# Designing a nanobody against a bacterial dehydrogenase

The target is bacterial 2,5-dichloro-2,5-cyclohexadiene-1,4-diol dehydrogenase.

Target sequence: MTAVHYEDMRNKVALVTGAASGIGEACARQFAAQGCRLLLMDRDEERLHGLSQALGAIAAPGSVTDEATVSAAVDSCLRHFGGLDYAVNSAGVAGAPAAIAETTLDAWQEVININLTGVFLCLKHQLRVMQAAGSGAIVNIASGAGVIATPHLSPYCASKHGVLGLTRTAAMELATGGVRINAVLPGSTQTPMLEASLQQGPQLEKMILASIPCGRMGSAEEIAAAALWLCSSQASYVNGHSLVVDGGTLCR

Starting nanobody, numbered sequentially along the chain: EVQLVESGGGLVQPGRSLTLSCAASGFTVERNIMGWYRQAPGKQRELVAAIFKGLTYIADSVKGRFTISRDNAKNSIYLQMNSLRPEDTALYYCARYLPVDEIKLLAVWGQGTQVTVSS

A model of the two together, with the target as the first chain:
Amino acid sequence: MTAVHYEDMRNKVALVTGAASGIGEACARQFAAQGCRLLLMDRDEERLHGLSQALGAIAAPGSVTDEATVSAAVDSCLRHFGGLDYAVNSAGVAGAPAAIAETTLDAWQEVININLTGVFLCLKHQLRVMQAAGSGAIVNIASGAGVIATPHLSPYCASKHGVLGLTRTAAMELATGGVRINAVLPGSTQTPMLEASLQQGPQLEKMILASIPCGRMGSAEEIAAAALWLCSSQASYVNGHSLVVDGGTLCR
Amino acid sequence: EVQLVESGGGLVQPGRSLTLSCAASGFTVERNIMGWYRQAPGKQRELVAAIFKGLTYIADSVKGRFTISRDNAKNSIYLQMNSLRPEDTALYYCARYLPVDEIKLLAVWGQGTQVTVSS
């Protein structure tokens, strides 16, 4: 099987948030395989350190909810690498399930702060440098929950809808500036977190697979491949787009 | 709004049968993976049975004794519990599964219905 190669990505600078988790980690590894120089950001300092050493990347531990941490990570790309060419914003949490009427303000704020405010802060600082350079590509990892209802996950659902709004707005603001901003909307993706949820048995896994039109979960690598394509010059006319990568789940 | 309402629990003697019902509103049971969980005092919640389209799951601990069924017209699922044993004593929950993204498989459940099996 021939691997996809983006020659123009060699020596380009990529920043990945949520890099210690399934999709973010897969993006980091694929950027590294393309010869990108990397800055990786995640709250899980131990996992982030291990991955950064393996990939020769700069580790930026911390939360996307801390603007100083986000600003410092972007500034570190400039200081160490001279710029920022690609960003993948993959940090997020689901929150605890509850009906809207039973959702506490604290539970709401936790999800909104990470999934929505964190993406805003990342965009703010990434766009500052990319706009000044007149080039760049950003991918926000949203969800199918960004375009459909997800009962009992209202802060998550609202946050993912909001990420699509941020994506479209940023794309319009930068439309003539050489910077593209898009979103990927994953379906059920095989990650360590989802795999723990499936430990209930093989028959339940069969039912879940049957509920997905293509009959299987996606891999983190398949989602990352879409994110890299959106960053690449092959997607040069794609801007403000919400790319669904879900094996047909939403179109049924 | 999504709501799951379990009923049919009670006190029964060993060897007898019960049928639990779960009425759903705010979504269709036909289009969703639906299941029954149980939780005995001091134990973790365990999946007992699940149904989606033509597929069913029955936990090994109750295989041959419990069956799950669906009535799309009543938007309901049922758990038929035969040959009940004292170890089946638990709070039984109806659940809906939503496999919509990478973060987690969400189970949404009702308040539960108590089944007590004793002499």
């Amino acid at each position: 099987m021939t691997a996809v190669h983006y020659e123009d990505m060699r020596n380009k600078v990529a920043l990945v948030t949520g890099a210690a988790s399934g999709i973010g980690e897969a993006c980091a590894r694929q950027f590294a395989a393309q010869g990108c120089r990397l800055l990786l950001m995640d709250r899980d300092e131990e996992r982030l350190h291990g991955l950064s050493q393996a990939l020769g990347a700069i580790a930026a531990p911390g939360s996307v909810t801390d603007e100083a941490t986000v600003s410092a990570a972007v500034d570190s790309c400039l200081r160490h690498f001279g710029g920022l060419d690609y960003a993948v914003n993959s940090a997020g949490v689901a929150g605890a399930p509850a009906a809207i009427a039973e959702t506490t303000l604290d539970a709401w704020q936790e999800v909104i702060n990470i999934n929505l405010t964190g993406v805003f802060l990342c965009l703010k600082h990434q766009l500052r440098v990319m706009q000044a350079a007149g080039s760049g590509a950003i991918v926000n990892i949203a969800s199918g929950a960004g375009v459909i209802a997800t009962p009992h996950l209202s802060p998550y659902c609202a946050s993912k809808h909001g990420v699509l709004g941020l994506t479209r707005t940023a794309a319009m603001e930068l439309a003539t500036g050489g910077v593209r901003i898009n979103a990927v909307l994953p379906g059920s993706t095989q990650t360590p977190m989802l795999e723990a949820s499936l430990q209930q048995g093989p028959q339940l896994e069969k039912m879940i697979l049957a509920s997905i039109p293509c009959g299987r979960m996606g891999s983190a690598e398949e989602i990352a491949a879409a994110a890299l394509w959106l960053c690449s010059s092959q997607a040069s006319y794609v801007n403000g787009h919400s790319l669904v990568v879900d094996g047909g789940t939403l179109c049924r | 709004e999504v709501q799951l309402v379990e009923s049919g629990g009670g006190l029964v003697q060993p060897g007898r049968s019960l049928t639990l019902s779960c009425a759903a509103s705010g979504f269709t049971v036909e289009r969703n993976i639906m299941g029954w969980y149980r939780q005995a005092p001091g134990k973790q919640r365990e999946l007992v049975a699940a149904i989606f389209k033509g597929l069913t799951y029955i936990a090994d601990s109750v295989k041959g004794r419990f069956t799950i069924s669906r009535d799309n017209a009543k938007n309901s699922i049922y758990l038929q519990m035969n040959s009940l044993r004292p170890e089946d004593t638990a709070l039984y929950y109806c659940a809906r599964y939503l496999p919509v993204d990478e973060i987690k498989l969400l189970a949404v459940w009702g308040q539960g219905t108590q089944v007590t099996v004793s002499s």

Every structure here is computed, and every change in binding reflects how a prediction model scores the interface rather than a measurement.

1. Y57Q + E102Y + K104G improves the modelled interface and becomes the incumbent. The starting nanobody has no reliable placement, but this mutant docks. In CDR2, Q57 lies against target G201 and Q203, hydrogen-bonding to the latter's backbone. In CDR3, Y102 meets target I23, I141, P186 and T189 and hydrogen-bonds to K160, while G104 grazes target T191. Shedding two charges may help the loop settle, though no single mutation can take the credit.

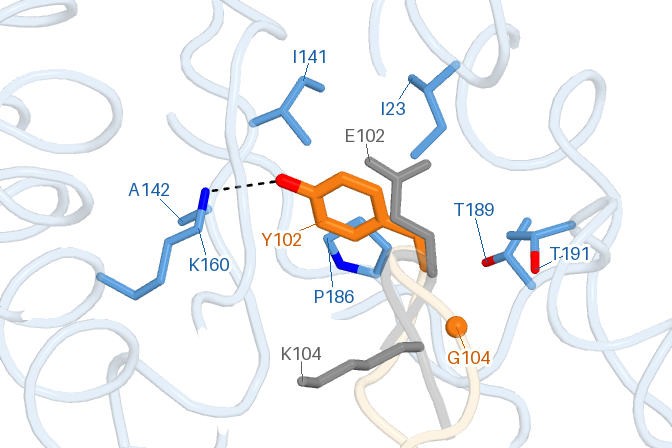
E102Y and K104G, with old side chains gray, new ones orange, and target residues including I23, K160 and T191 blue. In every panel, a dashed line is a polar contact in that particular model; the text counts only contacts that most of the models share.

2. K53W + D101Y + L105M is a far poorer predicted binder. In the incumbent, K53 of CDR2 hydrogen-bonds to the backbone of target A210; in CDR3, D101 bonds to target S143 and Y156, and L105 rests on target L194 and I208. The mutant cannot be placed with confidence. Replacing two hydrogen-bonding residues with bulky aromatics is a plausible cause.

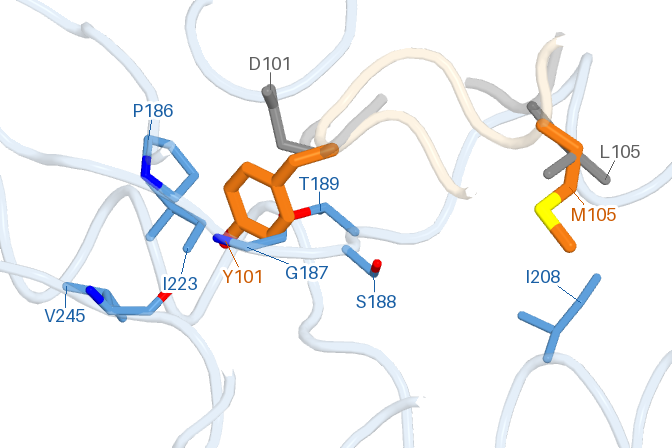
D101Y and L105M laid onto the incumbent's pose, near target P186, S188, T189 and I208.

3. With L55D, in CDR2, the modelled interface deteriorates. Leucine lies against target K206 and M207, and with aspartate the docking becomes uncertain. Although a lysine might seem to invite an acid, this spot probably needs nonpolar contact with the methionine and the lysine's hydrocarbon stem.

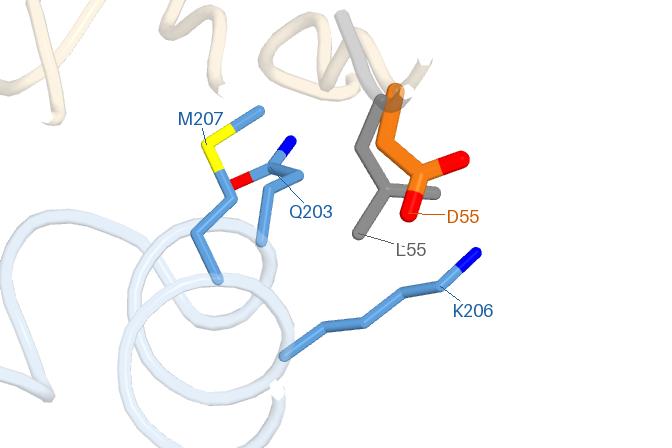
L55D beside target Q203, K206 and M207.

4. D101F is inferior by the score. The aspartate holds CDR3 through hydrogen bonds to target S143 and Y156, plus a backbone-to-backbone bond with T189. Phenylalanine offers those two hydroxyls no comparable partner, which may explain why no dependable pose remains.

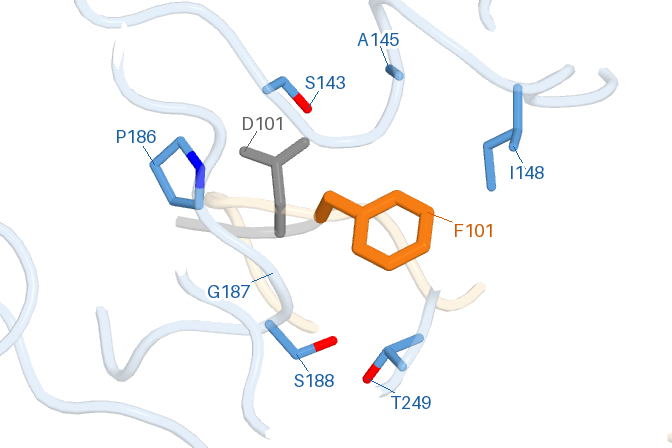
D101F among target S143, A145, I148 and P186.

5. A50V + Y102W + L105N makes a poorer predicted binder, with no settled orientation. In the incumbent, A50 of CDR2 touches target M207, Y102 fits among target I23, I141, P186 and T189, and L105 covers target L194 and I208. Two side chains grow and a hydrophobic one turns polar, so either crowding or lost nonpolar contact could be responsible.

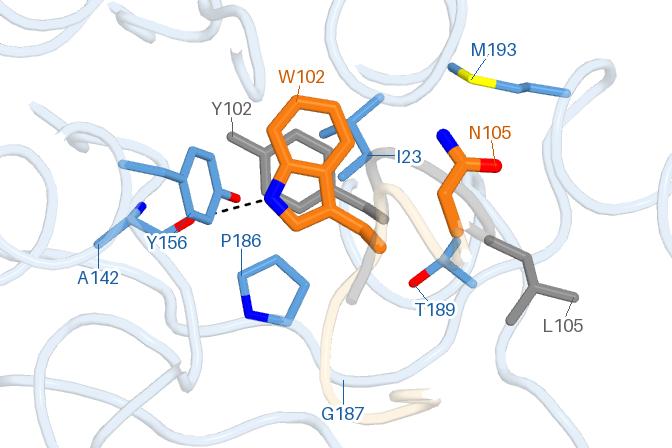
Y102W and L105N with target I23, Y156, P186 and M193.

6. V100Y + D101E leaves the score about level, and the incumbent stays. E101 keeps the hydrogen bonds to target S143 and Y156, suggesting that the carboxylate matters more than its reach. The pose shifts: where V100 touches target L153 and Y156, Y100 reaches G144, I148, G187, T249 and L250. Binder I103 also trades target A94 and Y156 for I208, so gains and losses may cancel.

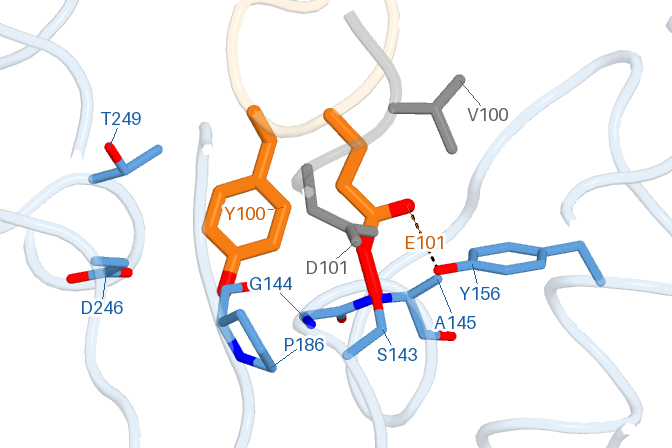
V100Y and D101E near target S143, G144, Y156 and T249.

7. I103Y, in CDR3, yields a better predicted binder and is carried forward. Tyrosine preserves the isoleucine's contacts with target V93, A94 and Y156, and also reaches G92, hydrogen-bonding to its backbone. The ring appears to maintain the nonpolar packing while delivering a hydroxyl to an available main-chain partner.

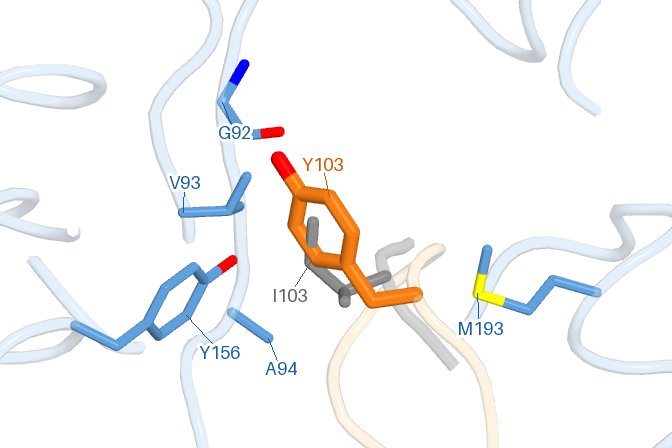
I103Y with target G92, V93, A94 and Y156.

8. Q57Y + Y102D is superior by the score and takes over as incumbent. The restored Y57 touches target Q203 but gives up glutamine's hydrogen bond and G201 contact. D102 loses target I141 and P186, yet keeps I23, T189 and the backbone hydrogen bond to T191 that Y102 makes by this stage. Binder P99 gains contact with target I208. With so much lost, the contacts do not readily explain the improvement.

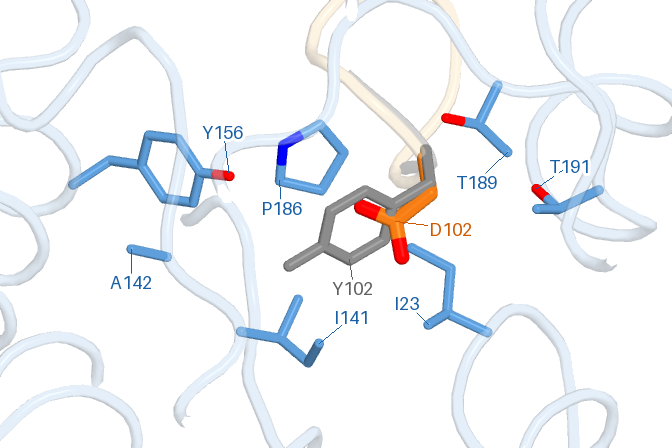
Y102D among target I23, I141, P186, T189 and T191.

9. E30S + R31E makes essentially no difference to the modelled interface and is not kept. Neither CDR1 position engages the target consistently, before or after, which probably explains why even a charge reversal is tolerated.

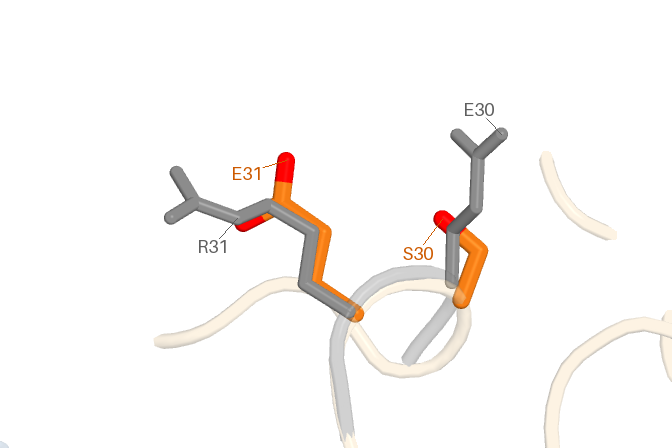
E30S and R31E, with no target residue close enough to draw.

10. D102V makes the modelled interface deteriorate sharply. Aspartate sits against target I23 and T189, with a backbone hydrogen bond to T191, whereas the valine mutant finds no convincing placement. Since tyrosine is also accommodated here, charge seems unnecessary. Valine's lack of a polar tip, or its branching next to the backbone, may be the trouble.

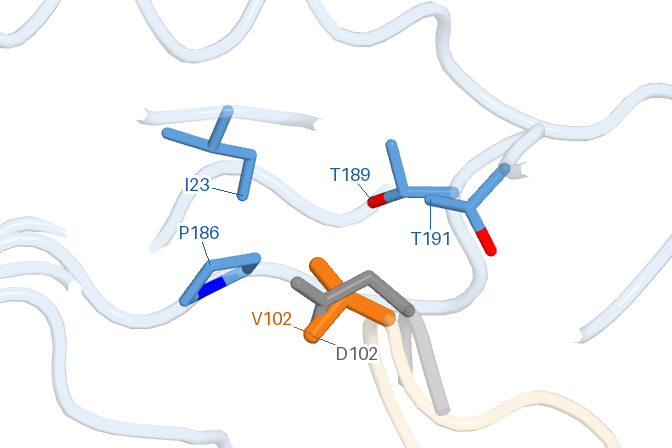
D102V beside target I23, P186, T189 and T191.

11. E30S + Y57Q + D102V is far inferior by the score. This mutant docks in a shifted pose, with V102 touching target I23 and P186 but losing T189 and the T191 bond. Binder F27 leaves target P151 and H152, and binder K53 loses its bond to target A210. Q57 regains its bond to target Q203, and S30 stays unengaged. Given its effect alone, D102V is the likeliest culprit.

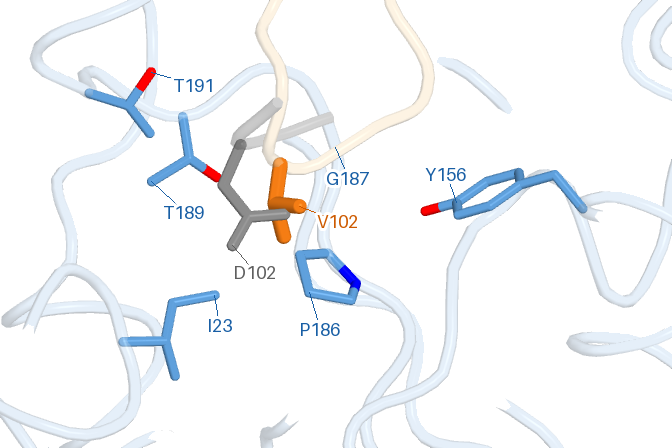
D102V with target I23, Y156, P186, G187, T189 and T191.

12. A107P, late in CDR3, gives a much poorer predicted binder that cannot be reliably positioned. Alanine only brushes target P97, so lost contact hardly accounts for this. Proline restricts the backbone and removes an amide hydrogen, which might disturb this version of the loop.

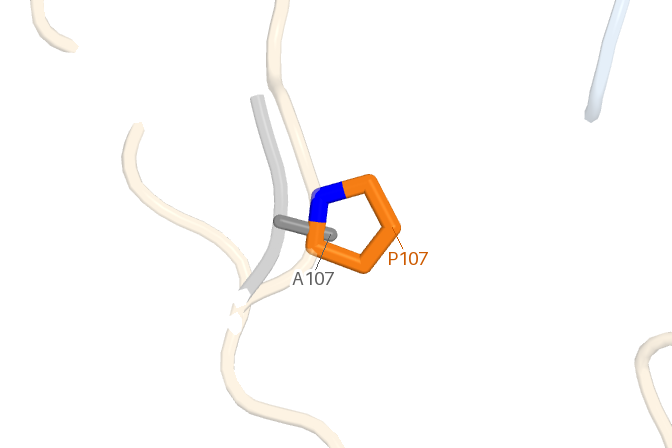
A107P laid onto the incumbent's pose, with no target residue near enough to show.

13. With L98V, also in CDR3, the modelled interface deteriorates badly. Leucine leans on target P97, and the mutant has no well-defined binding mode. Valine is still hydrophobic but is shorter and branches earlier, so it may fail to reach the proline ring or may reshape the loop.

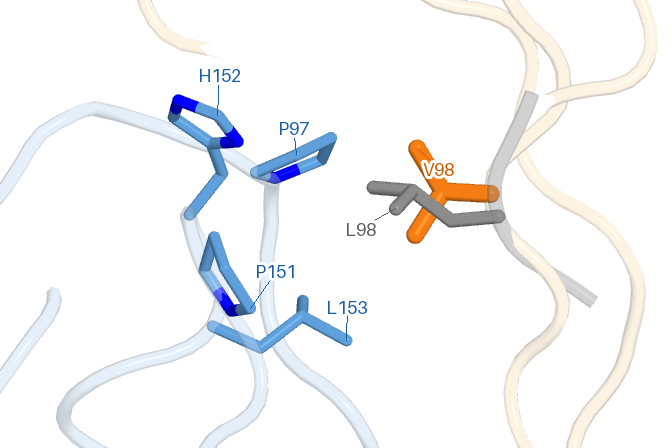
L98V near target P97, P151, H152 and L153.

14. Y57Q + P99V + A107P is a poorer predicted binder. Q57 recovers its bond to target Q203, V99 keeps the proline's contact with target I208, and P107 skims target P97. Elsewhere, binder D102 gains packing against target T191, but F27 loses target P151 and L105 loses a backbone hydrogen bond to target S197. The mutant docks despite P107, so that proline's effect seems to depend on the surrounding sequence.

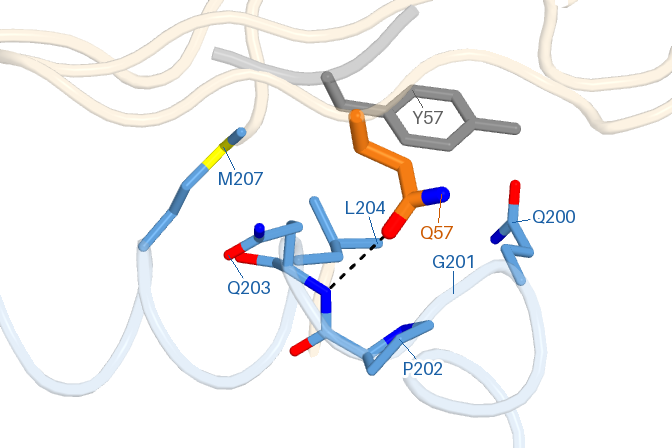
Y57Q beside target Q200, G201, P202 and Q203.

15. Y57Q + Y97F improves the modelled interface, and both mutations are kept. Q57 again adds contact with target G201 and a hydrogen bond to the Q203 backbone. In CDR3, F97 touches target L204 more lightly than tyrosine does, and binder F27 loses target P151. The recovered bond may help, as may removing a hydroxyl near a leucine, but neither mutation is tested alone.

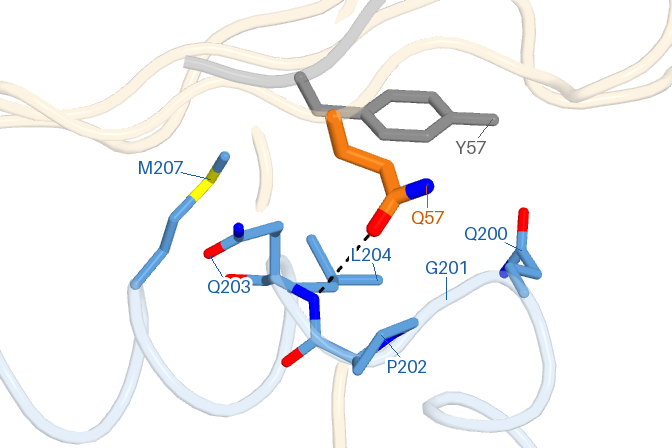
Y57Q with target G201, Q203, L204 and M207.

16. V100I is markedly inferior by the score, so the incumbent stands. Isoleucine contacts target L153 and Y156 just as valine does, leaving the large drop unexplained. Size alone is an unlikely answer, since tyrosine is tolerated here alongside D101E, albeit in a shifted pose.

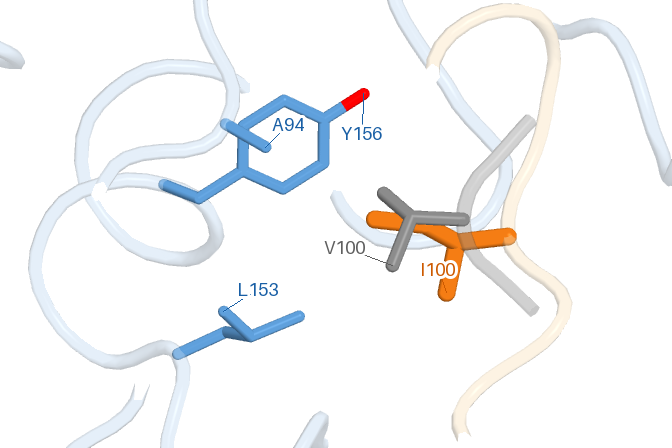
V100I against target A94, L153 and Y156.

The best design is mutant 15, which differs from the start by Y57Q + Y97F + E102D + I103Y + K104G. It is a far better predicted binder than the starting nanobody, with an interface modelled at moderate confidence.

Final sequence: EVQLVESGGGLVQPGRSLTLSCAASGFTVERNIMGWYRQAPGKQRELVAAIFKGLTQIADSVKGRFTISRDNAKNSIYLQMNSLRPEDTALYYCARFLPVDDYGLLAVWGQGTQVTVSS

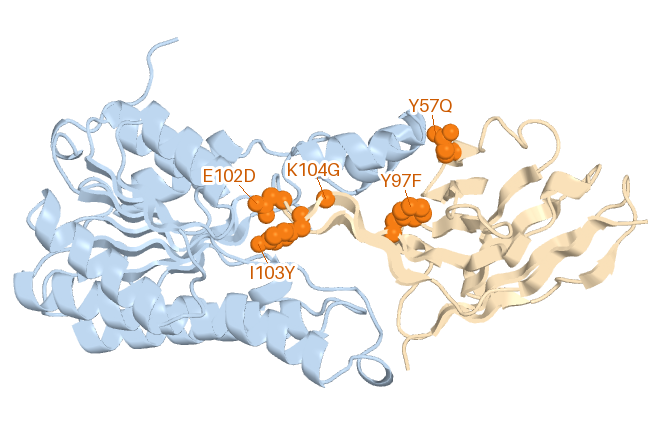
The final complex, with the target pale blue, the binder pale orange and side chains that differ from the start as orange spheres.

Against this target, the predictions favor a CDR3 that combines a polar anchor with closely fitted packing. Binder position 101 wants a carboxylate for target S143 and Y156, and 103 a tyrosine that lies on target V93, A94 and Y156 while bonding to the G92 backbone. Aspartate or tyrosine can serve at 102, beside target I23 and T189, with glycine at 104 in both cases. Leucine is preferred at 98, against target P97, and valine suits 100, against target L153 and Y156.

A second, largely nonpolar patch sets binder I33, A50, F52, L55 and L105 against the target helix around M207 and I208. Hydrogen bonds flank it, from binder Y37, Q57 and K53 to target Q200, Q203 and A210 respectively. Binder positions 30 and 31 appear permissive. The predictions disfavor an acid at 55, an aromatic at 101, valine at 102 and proline at 107, and they heavily penalize even the conservative L98V and V100I.